The target is a Clostridium protein described as an envelope glycoprotein, or possibly one domain of it. Its binding site is mostly helical, with hydrophobic side chains set among charged and polar ones.

Target sequence: MNGRYLINLIESYCNKNGNDINKVYEKLGTYYQDSYGTNIVMEMEEKGQHDIVHYLENKGQGFIDRYVALFNQYKNELK

The binder is a nanobody with this starting sequence: EVQLVESGGRLVRTGGSLRLSCAASGFTSNTLYVGWFRQAPGKEREVVAAIFVSGGSTWHADFVKGRFTISRDNAKNTVYLQMNSLKPEDTAVYYCAAVVLGGRTRLEDYWGQGTQVTVSS

Modelled complex:
């Protein structure tokens, strides 16, 4: 639900601007880690989880809201 | 197809150092990172360190920070794990893995065969 919204935002941004989605995931993970001490992809790996949308939805809205805020903040700087 | 071959595992004493190598080939454009993992007998496999393919940023698990360093030589398609200040609890089979963003949202892991590291007291 809300996790898919975040993934759709990232994919739409990358499609519109021609960005490498792996690089966007890498950058967002780094920004989140700098701010909050965790990296979603590495946290998933530590927990043996493989579905990004399912993982985000299980973490809850606060986690997703932080990621959406970071995406919106840095998306404007990448324009 | 992704292929990964680890090497360099051996017996070392506590406090010693060791460098593992992972020869990697067949990366696709959707390879997100290459990681080192380990599995001790009777324990679950755990991620130790990762290096992201696109931008080269690195990540290290808290239990190895300051002791282990992941790096990459792009010319040789080789990823390294430099292990310093080794402890007996670092004893494990170490695996190199490529993690691919398959489809839109699924992470898929492709594993090497593993190399044994044994740290004696």
């Amino acid at each position: 639900m809300n996790g898919r919204y975040l993934i759709n935002l990232i994919e739409s941004y990358c499609n519109k601007n021609g960005n490498d989605i792996n690089k966007v995931y890498e950058k967002l993970g780094t920004y989140y880690q700098d701010s909050y001490g965790t990296n979603i992809v590495m946290e998933m790996e530590e927990k043996g989880q493989h579905d990004i949308v399912h993982y985000l939805e299980n973490k809850g809205q606060g986690f997703i809201d932080r990621y959406v805020a970071l995406f919106n903040q840095y998306k404007n700087e990448l324009k | 197809e992704v292929q990964l071959v680890e090497s360099g595992g051996r017996l070392v004493r506590t406090g010693g150092s060791l460098r593992l190598s992972c020869a990697a080939s067949g990366f696709t454009s959707n390879t997100l990172y290459v990681g080192w993992f380990r599995q001790a007998p009777g324990k679950e496999r755990e991620v130790v360190a990762a290096i992201f393919v696109s931008g080269g940023s690195t990540w290290h698990a808290d239990f190895v920070k300051g002791r282990f360093t992941i790096s990459r030589d792009n010319a040789k398609n080789t990823v390294y794990l430099q292990m310093n200040s080794l402890k007996p609890e670092d004893t494990a089979v170490y695996y190199c893995a490529a993690v691919v963003l398959g489809g839109r949202t699924r992470l898929e892991d492709y594993w090497g065969q593993g190399t044994q590291v044994t740290v004696s007291s």

Numbering runs sequentially along each chain, not by an antibody scheme, and every edit is in the binder. All structures and binding effects here are computed; none is measured.

## Positions 32 and 105

What happens when Leu32→Ala in CDR1 joins Thr105→Asn in CDR3? Predicted affinity is about the same, so the start remains the running best. Alanine gives up leucine's packing against target Asn22 and Val41. Asparagine trades contact with target Ile7 and Val53 for hydrogen bonds to Glu11 and Tyr25, so losses and gains may cancel.

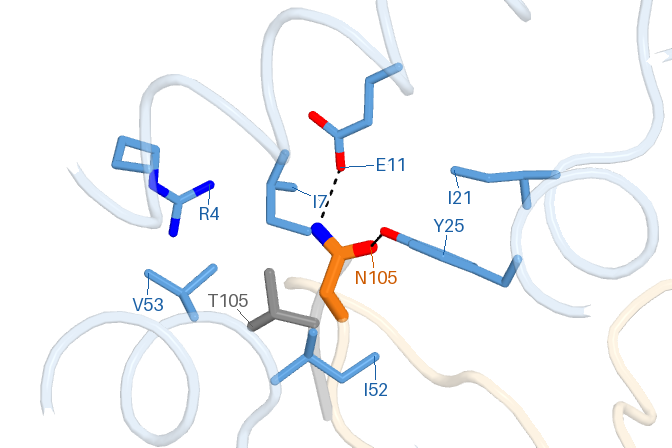
Thr105→Asn near target Ile7, Glu11 and Tyr25, with the old side chain gray, the new one orange and target residues blue. Only one of the repeated predictions is pictured each time, with dashes for its possible hydrogen bonds; the text goes by what most predictions agree on, which may be fewer bonds.

## Positions 33 and 55

How does Tyr33→Lys in CDR1 fare with Gly55→Pro in CDR2? The mutant is expected to be a far weaker binder and is dropped. In the running best, Tyr33 rests on target Val41 and Met42 and hydrogen-bonds to Glu45, while the Gly55 backbone bonds to target Glu26. The mutant cannot be placed reliably, but losing either the ring or glycine's backbone NH could be responsible.

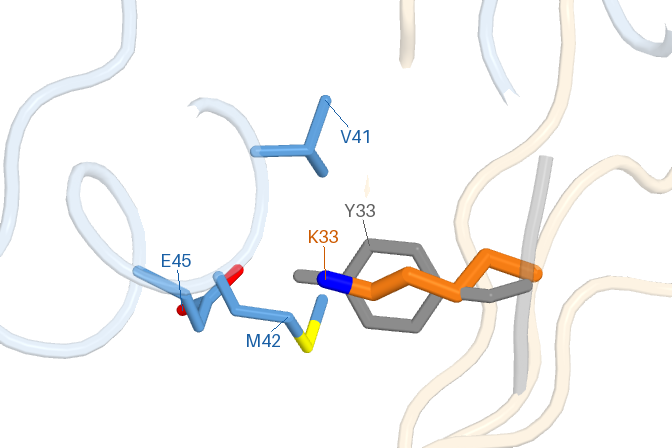
Tyr33→Lys laid onto the earlier pose, beside target Val41, Met42 and Glu45.

## Position 105

Does a larger side chain, Thr105→Tyr, make a difference? The modelled interaction hardly changes, and threonine stays. Tyrosine keeps the old contacts, adds packing on target Ile21, Tyr25 and Ile52, and hydrogen-bonds to Glu11. Binder Arg104 meanwhile loses its bond to target Asn8 and its packing on Glu11, which may offset the additions.

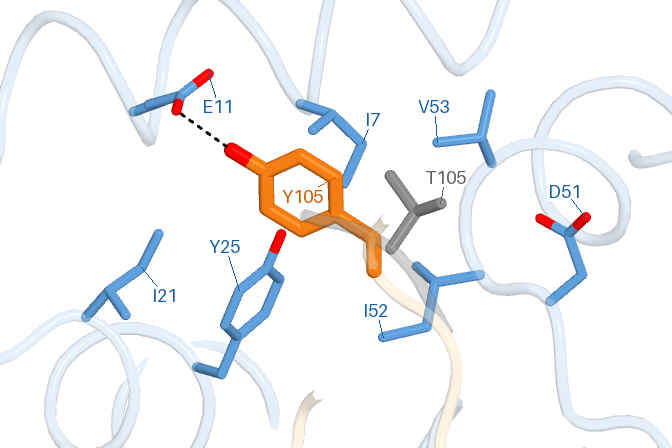
Thr105→Tyr among target Ile7, Glu11, Ile21 and Tyr25.

## Position 54

What does removing a hydroxyl with Ser54→Ala in CDR2 do? Predicted affinity is higher, and this mutant becomes the running best. Both side chains lie against target Lys23, but only serine hydrogen-bonds to target Asp20. The contacts do not explain the gain; perhaps that bond fails to repay the cost of stripping water from its partners.

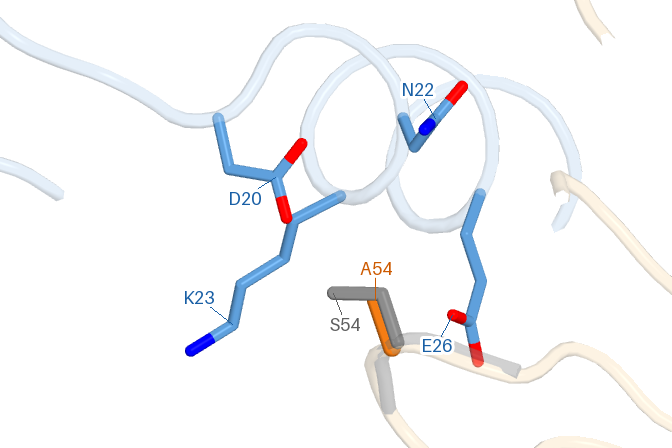
Ser54→Ala beside target Asp20 and Lys23.

## Positions 31, 32 and 104

What follows from Thr31→Val, Leu32→Val and Arg104→Gly together? The mutant is inferior by the score and is set aside. Position 31 only grazes target Asn22 either way. Val32 loses leucine's packing on target Asn22 and Val41, and Gly104 loses the salt bridge to target Glu11. Either loss could contribute.

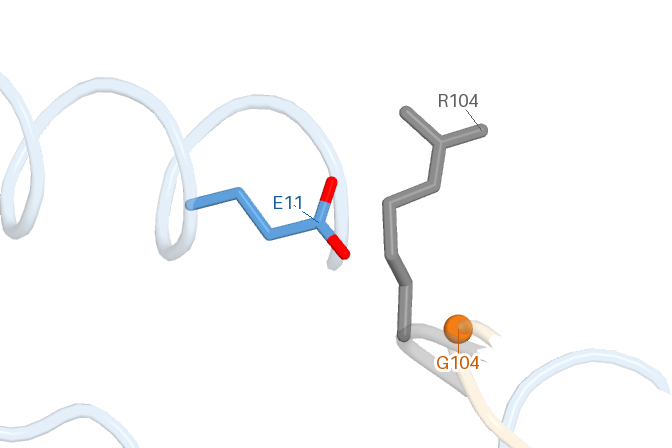
Arg104→Gly opposite target Glu11.

## Position 33

How does Tyr33→Asn fare alone? Predicted affinity is far lower, so tyrosine stays. No dependable pose emerges for this mutant. Asparagine can form hydrogen bonds, but it is probably too short and polar to cover target Val41 and Met42 while reaching Glu45.

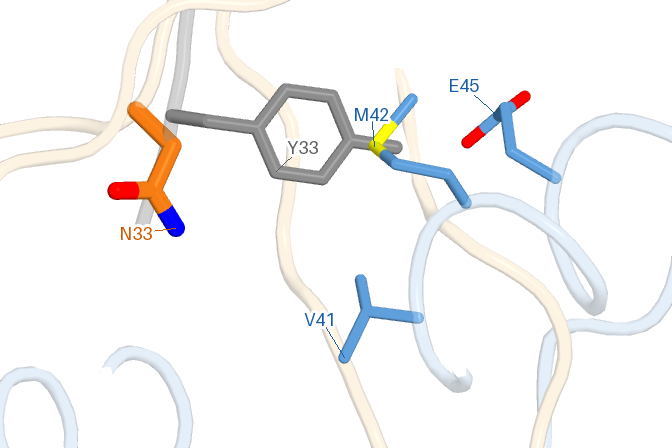
Tyr33→Asn laid onto the earlier pose, near target Val41, Met42 and Glu45.

## Position 99

What comes of Val99→Tyr in CDR3? The modelled interaction gets much weaker, and valine is kept. Valine scarcely meets target Glu45, whereas tyrosine hydrogen-bonds to it and presses against both it and target His50. These added contacts do not explain the drop, though the ring may crowd a glutamate that binder Tyr33 already engages.

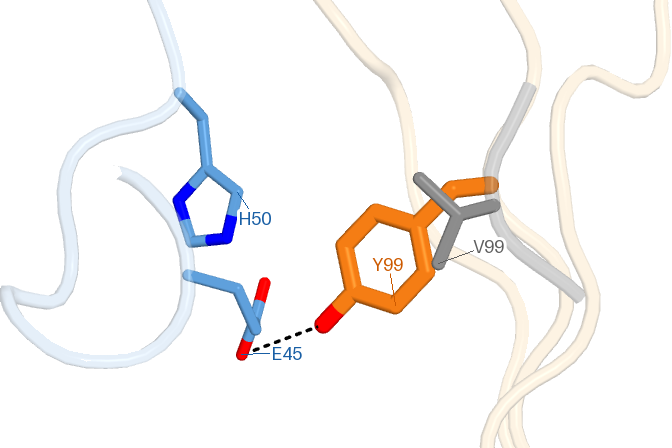
Val99→Tyr beside target Glu45 and His50.

## Positions 33, 54 and 104

Where do Tyr33→Lys, Ala54→Thr and Arg104→Tyr lead? The mutant is far inferior by the score, and none is kept. The edited positions previously met target Val41, Met42, Glu45, Lys23 and Glu11; the new pose is too uncertain to read. Losing Tyr33 is the likeliest cause, since every mutant lacking it fares badly.

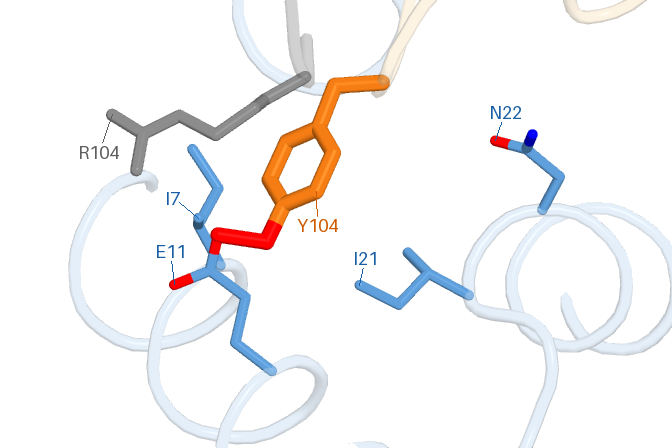
Arg104→Tyr with target Ile7, Glu11, Ile21 and Asn22.

## Positions 52 and 101

What about two hydrophobic swaps, Phe52→Val in CDR2 and Leu101→Ile in CDR3? A weaker binder is expected, so the running best stands. Valine still touches target Glu26 but no longer reaches Met42, while isoleucine keeps target Tyr25 and adds Asn22. Binder Tyr33 also loses its bond to target Glu45. The missing ring is a plausible cause, though not isolated here.

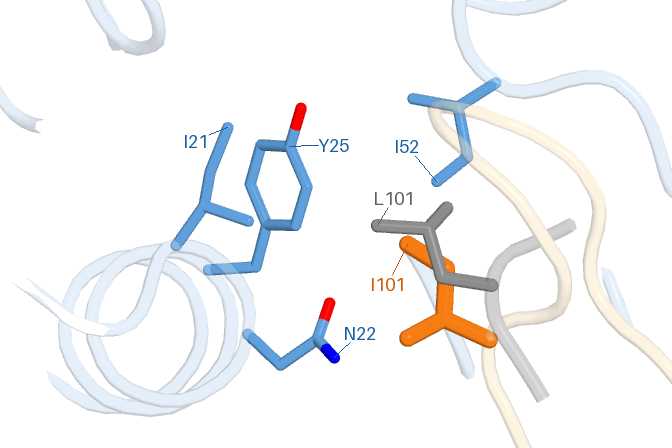
Leu101→Ile near target Asn22 and Tyr25.

## Positions 54 and 106

How does Ala54→Ser combine with Arg106→Lys in CDR3? Predicted affinity is lower, and neither edit is retained. Serine regains its hydrogen bond to target Asp20, and lysine forms a salt bridge with target Asp51, which arginine only brushes. Despite these polar contacts, the earlier comparison at position 54 points to serine as the cost.

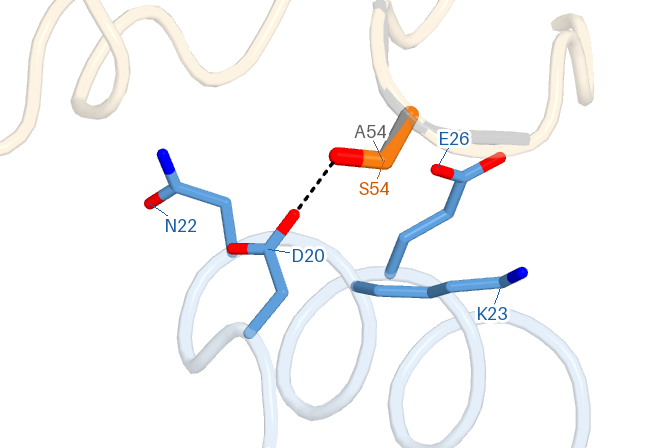
Ala54→Ser beside target Asp20 and Lys23.

## Position 106

And Arg106→Lys by itself? The mutant is about level by the score, so arginine stays. The salt bridge to target Asp51 appears again without evident benefit, perhaps because water competes for both charges. This supports attributing the previous decline to serine.

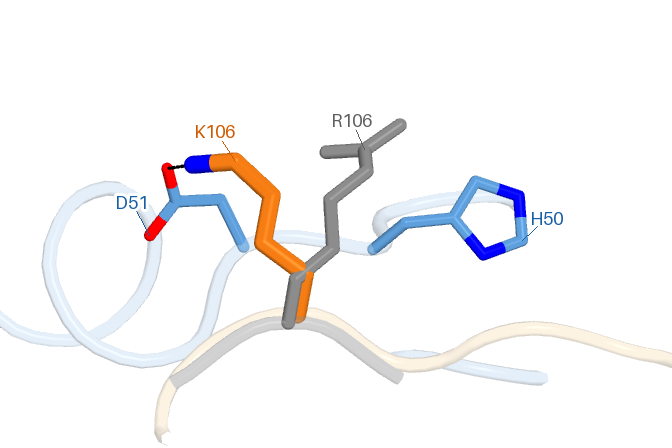
Arg106→Lys near target His50 and Asp51.

## Position 107

Does Leu107→Tyr in CDR3 shift the balance? Predicted affinity is essentially unchanged, and leucine remains. Both residues make a backbone hydrogen bond with target His50. Tyrosine adds a bond to target Asn22, but binder Leu101 comes away from target Tyr25, possibly an even trade.

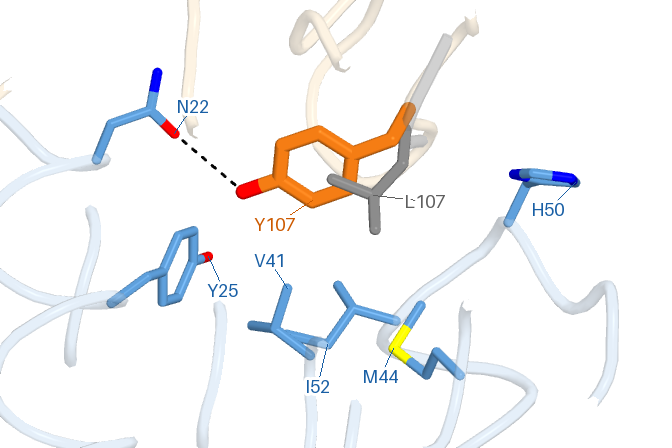
Leu107→Tyr among target Asn22, Tyr25 and His50.

## Positions 30, 57 and 104

What do Asn30→Phe, Ser57→Asp and Arg104→Asn, one in each CDR, do together? The modelled interaction gets stronger, and all three enter the running best. Position 30 still only skims target Asn22, and Asn104 gives up the salt bridge to target Glu11.

Asp57 loses serine's side-chain bond to target Glu26 and brings a like charge near it, but gains a salt bridge to target Lys27 and a hydrogen bond to Thr30. That pairing plausibly drives the gain, although no mutant isolates it.

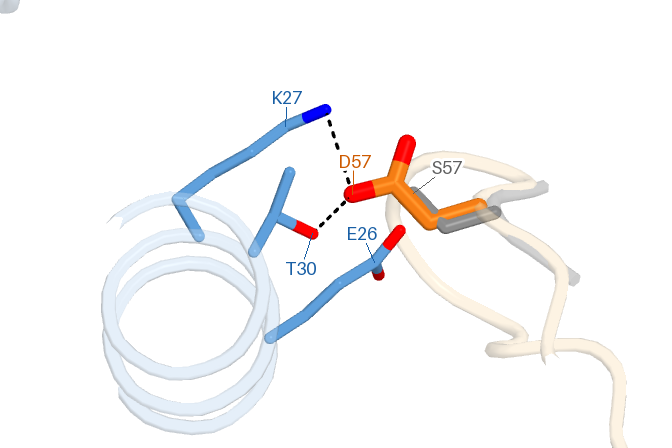
Ser57→Asp beside target Glu26, Lys27 and Thr30.

## Positions 54 and 57

What if Ala54→Ser and Asp57→Ser put both serines back? This mutant is expected to bind more weakly, so Ala54 and Asp57 stay. Side-chain hydrogen bonds to target Asp20 and Glu26 return, while the links to Lys27 and Thr30 vanish. Because Ser54 is already unfavorable alone, the share belonging to position 57 remains uncertain.

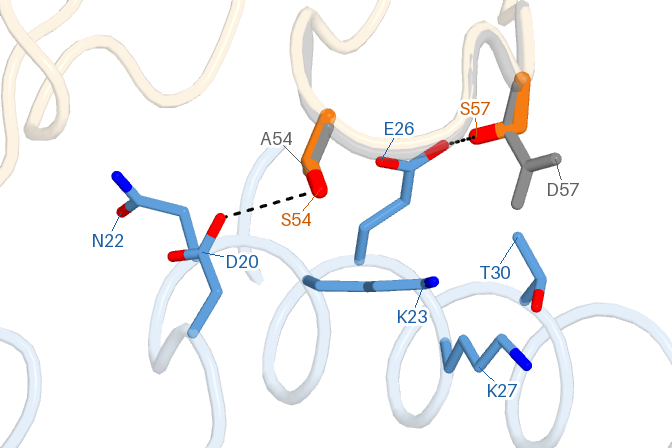
Asp57→Ser and Ala54→Ser with target Asp20, Lys23, Glu26, Lys27 and Thr30.

## Positions 30 and 102

How does Phe30→Asn fare alongside Gly102→Thr in CDR3? The mutant is superior by the score and becomes the running best. Asn30 and its neighbor Thr31 now make backbone hydrogen bonds to target Asn22, and binder Asn104 bonds to target Glu11. Position 102 has no lasting target contact before or after. Threonine might steady the loop, but the two edits cannot be separated.

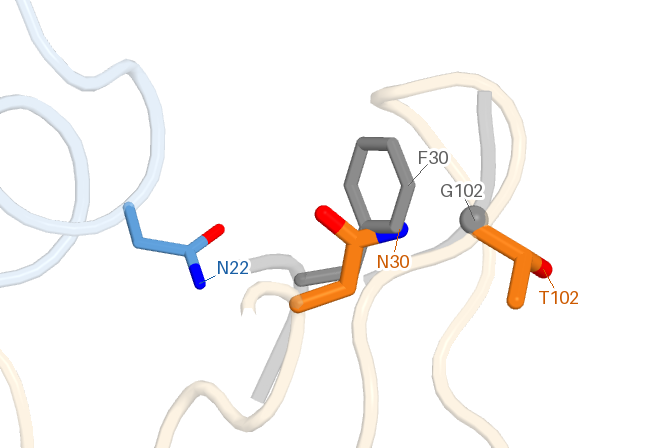
Phe30→Asn and Gly102→Thr, shown with target Asn22.

## Position 52

What does Phe52→Asn do on its own? Predicted affinity is far lower, and phenylalanine is kept. Its ring lies across target Glu26, Val41 and Met42, whereas asparagine offers just a hydrogen bond to target Thr30. Binder Tyr33 again loses its bond to target Glu45, as in the Val52 mutant, suggesting that the ring both covers hydrophobic surface and holds its neighbors in place.

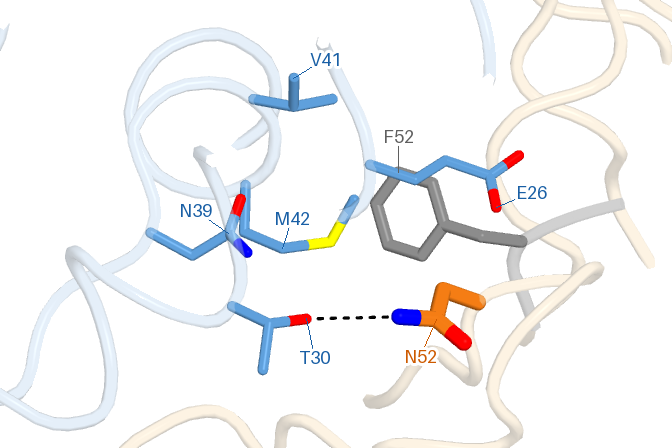
Phe52→Asn among target Glu26, Thr30, Val41 and Met42.

## The resulting design

The overall best carries Ser54→Ala, Ser57→Asp, Gly102→Thr and Arg104→Asn. Its predicted affinity is far higher than the start's, and its interface is modelled with confidence.

Final sequence: EVQLVESGGRLVRTGGSLRLSCAASGFTSNTLYVGWFRQAPGKEREVVAAIFVAGGDTWHADFVKGRFTISRDNAKNTVYLQMNSLKPEDTAVYYCAAVVLTGNTRLEDYWGQGTQVTVSS

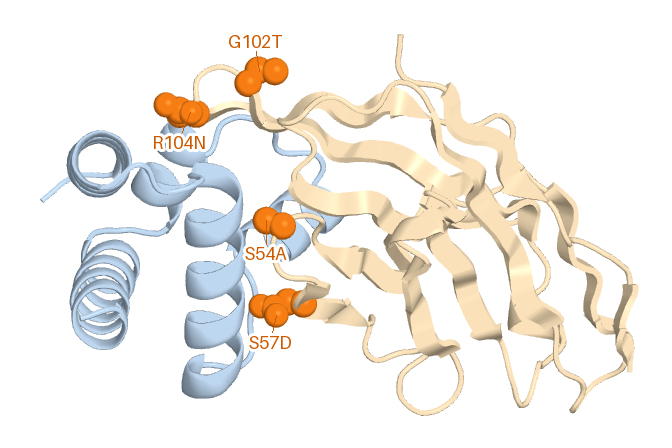
The whole final complex, with the target pale blue, the binder pale orange and side chains that differ from the start as orange spheres.

What, then, does this target want? The predictions favor aromatic rings at binder positions 33 and 52 over target Val41 and Met42, with the Tyr33 hydroxyl reaching target Glu45. They prefer alanine to serine at 54, against target Lys23. Less certainly, they favor aspartate at 57, facing target Lys27 and Thr30, and threonine at 102 alongside Asn30. Backbone hydrogen bonds tie CDR1 to target Asn22, CDR2 to Glu26, and CDR3 to His50 and Ile52.

Binder positions 105 to 107 tolerate the replacements tried, and 104 need not be charged. The predictions argue against replacing either central ring with a small or polar side chain, putting a bulky tyrosine at 99, or assuming that an extra hydrogen bond or salt bridge is a gain in itself.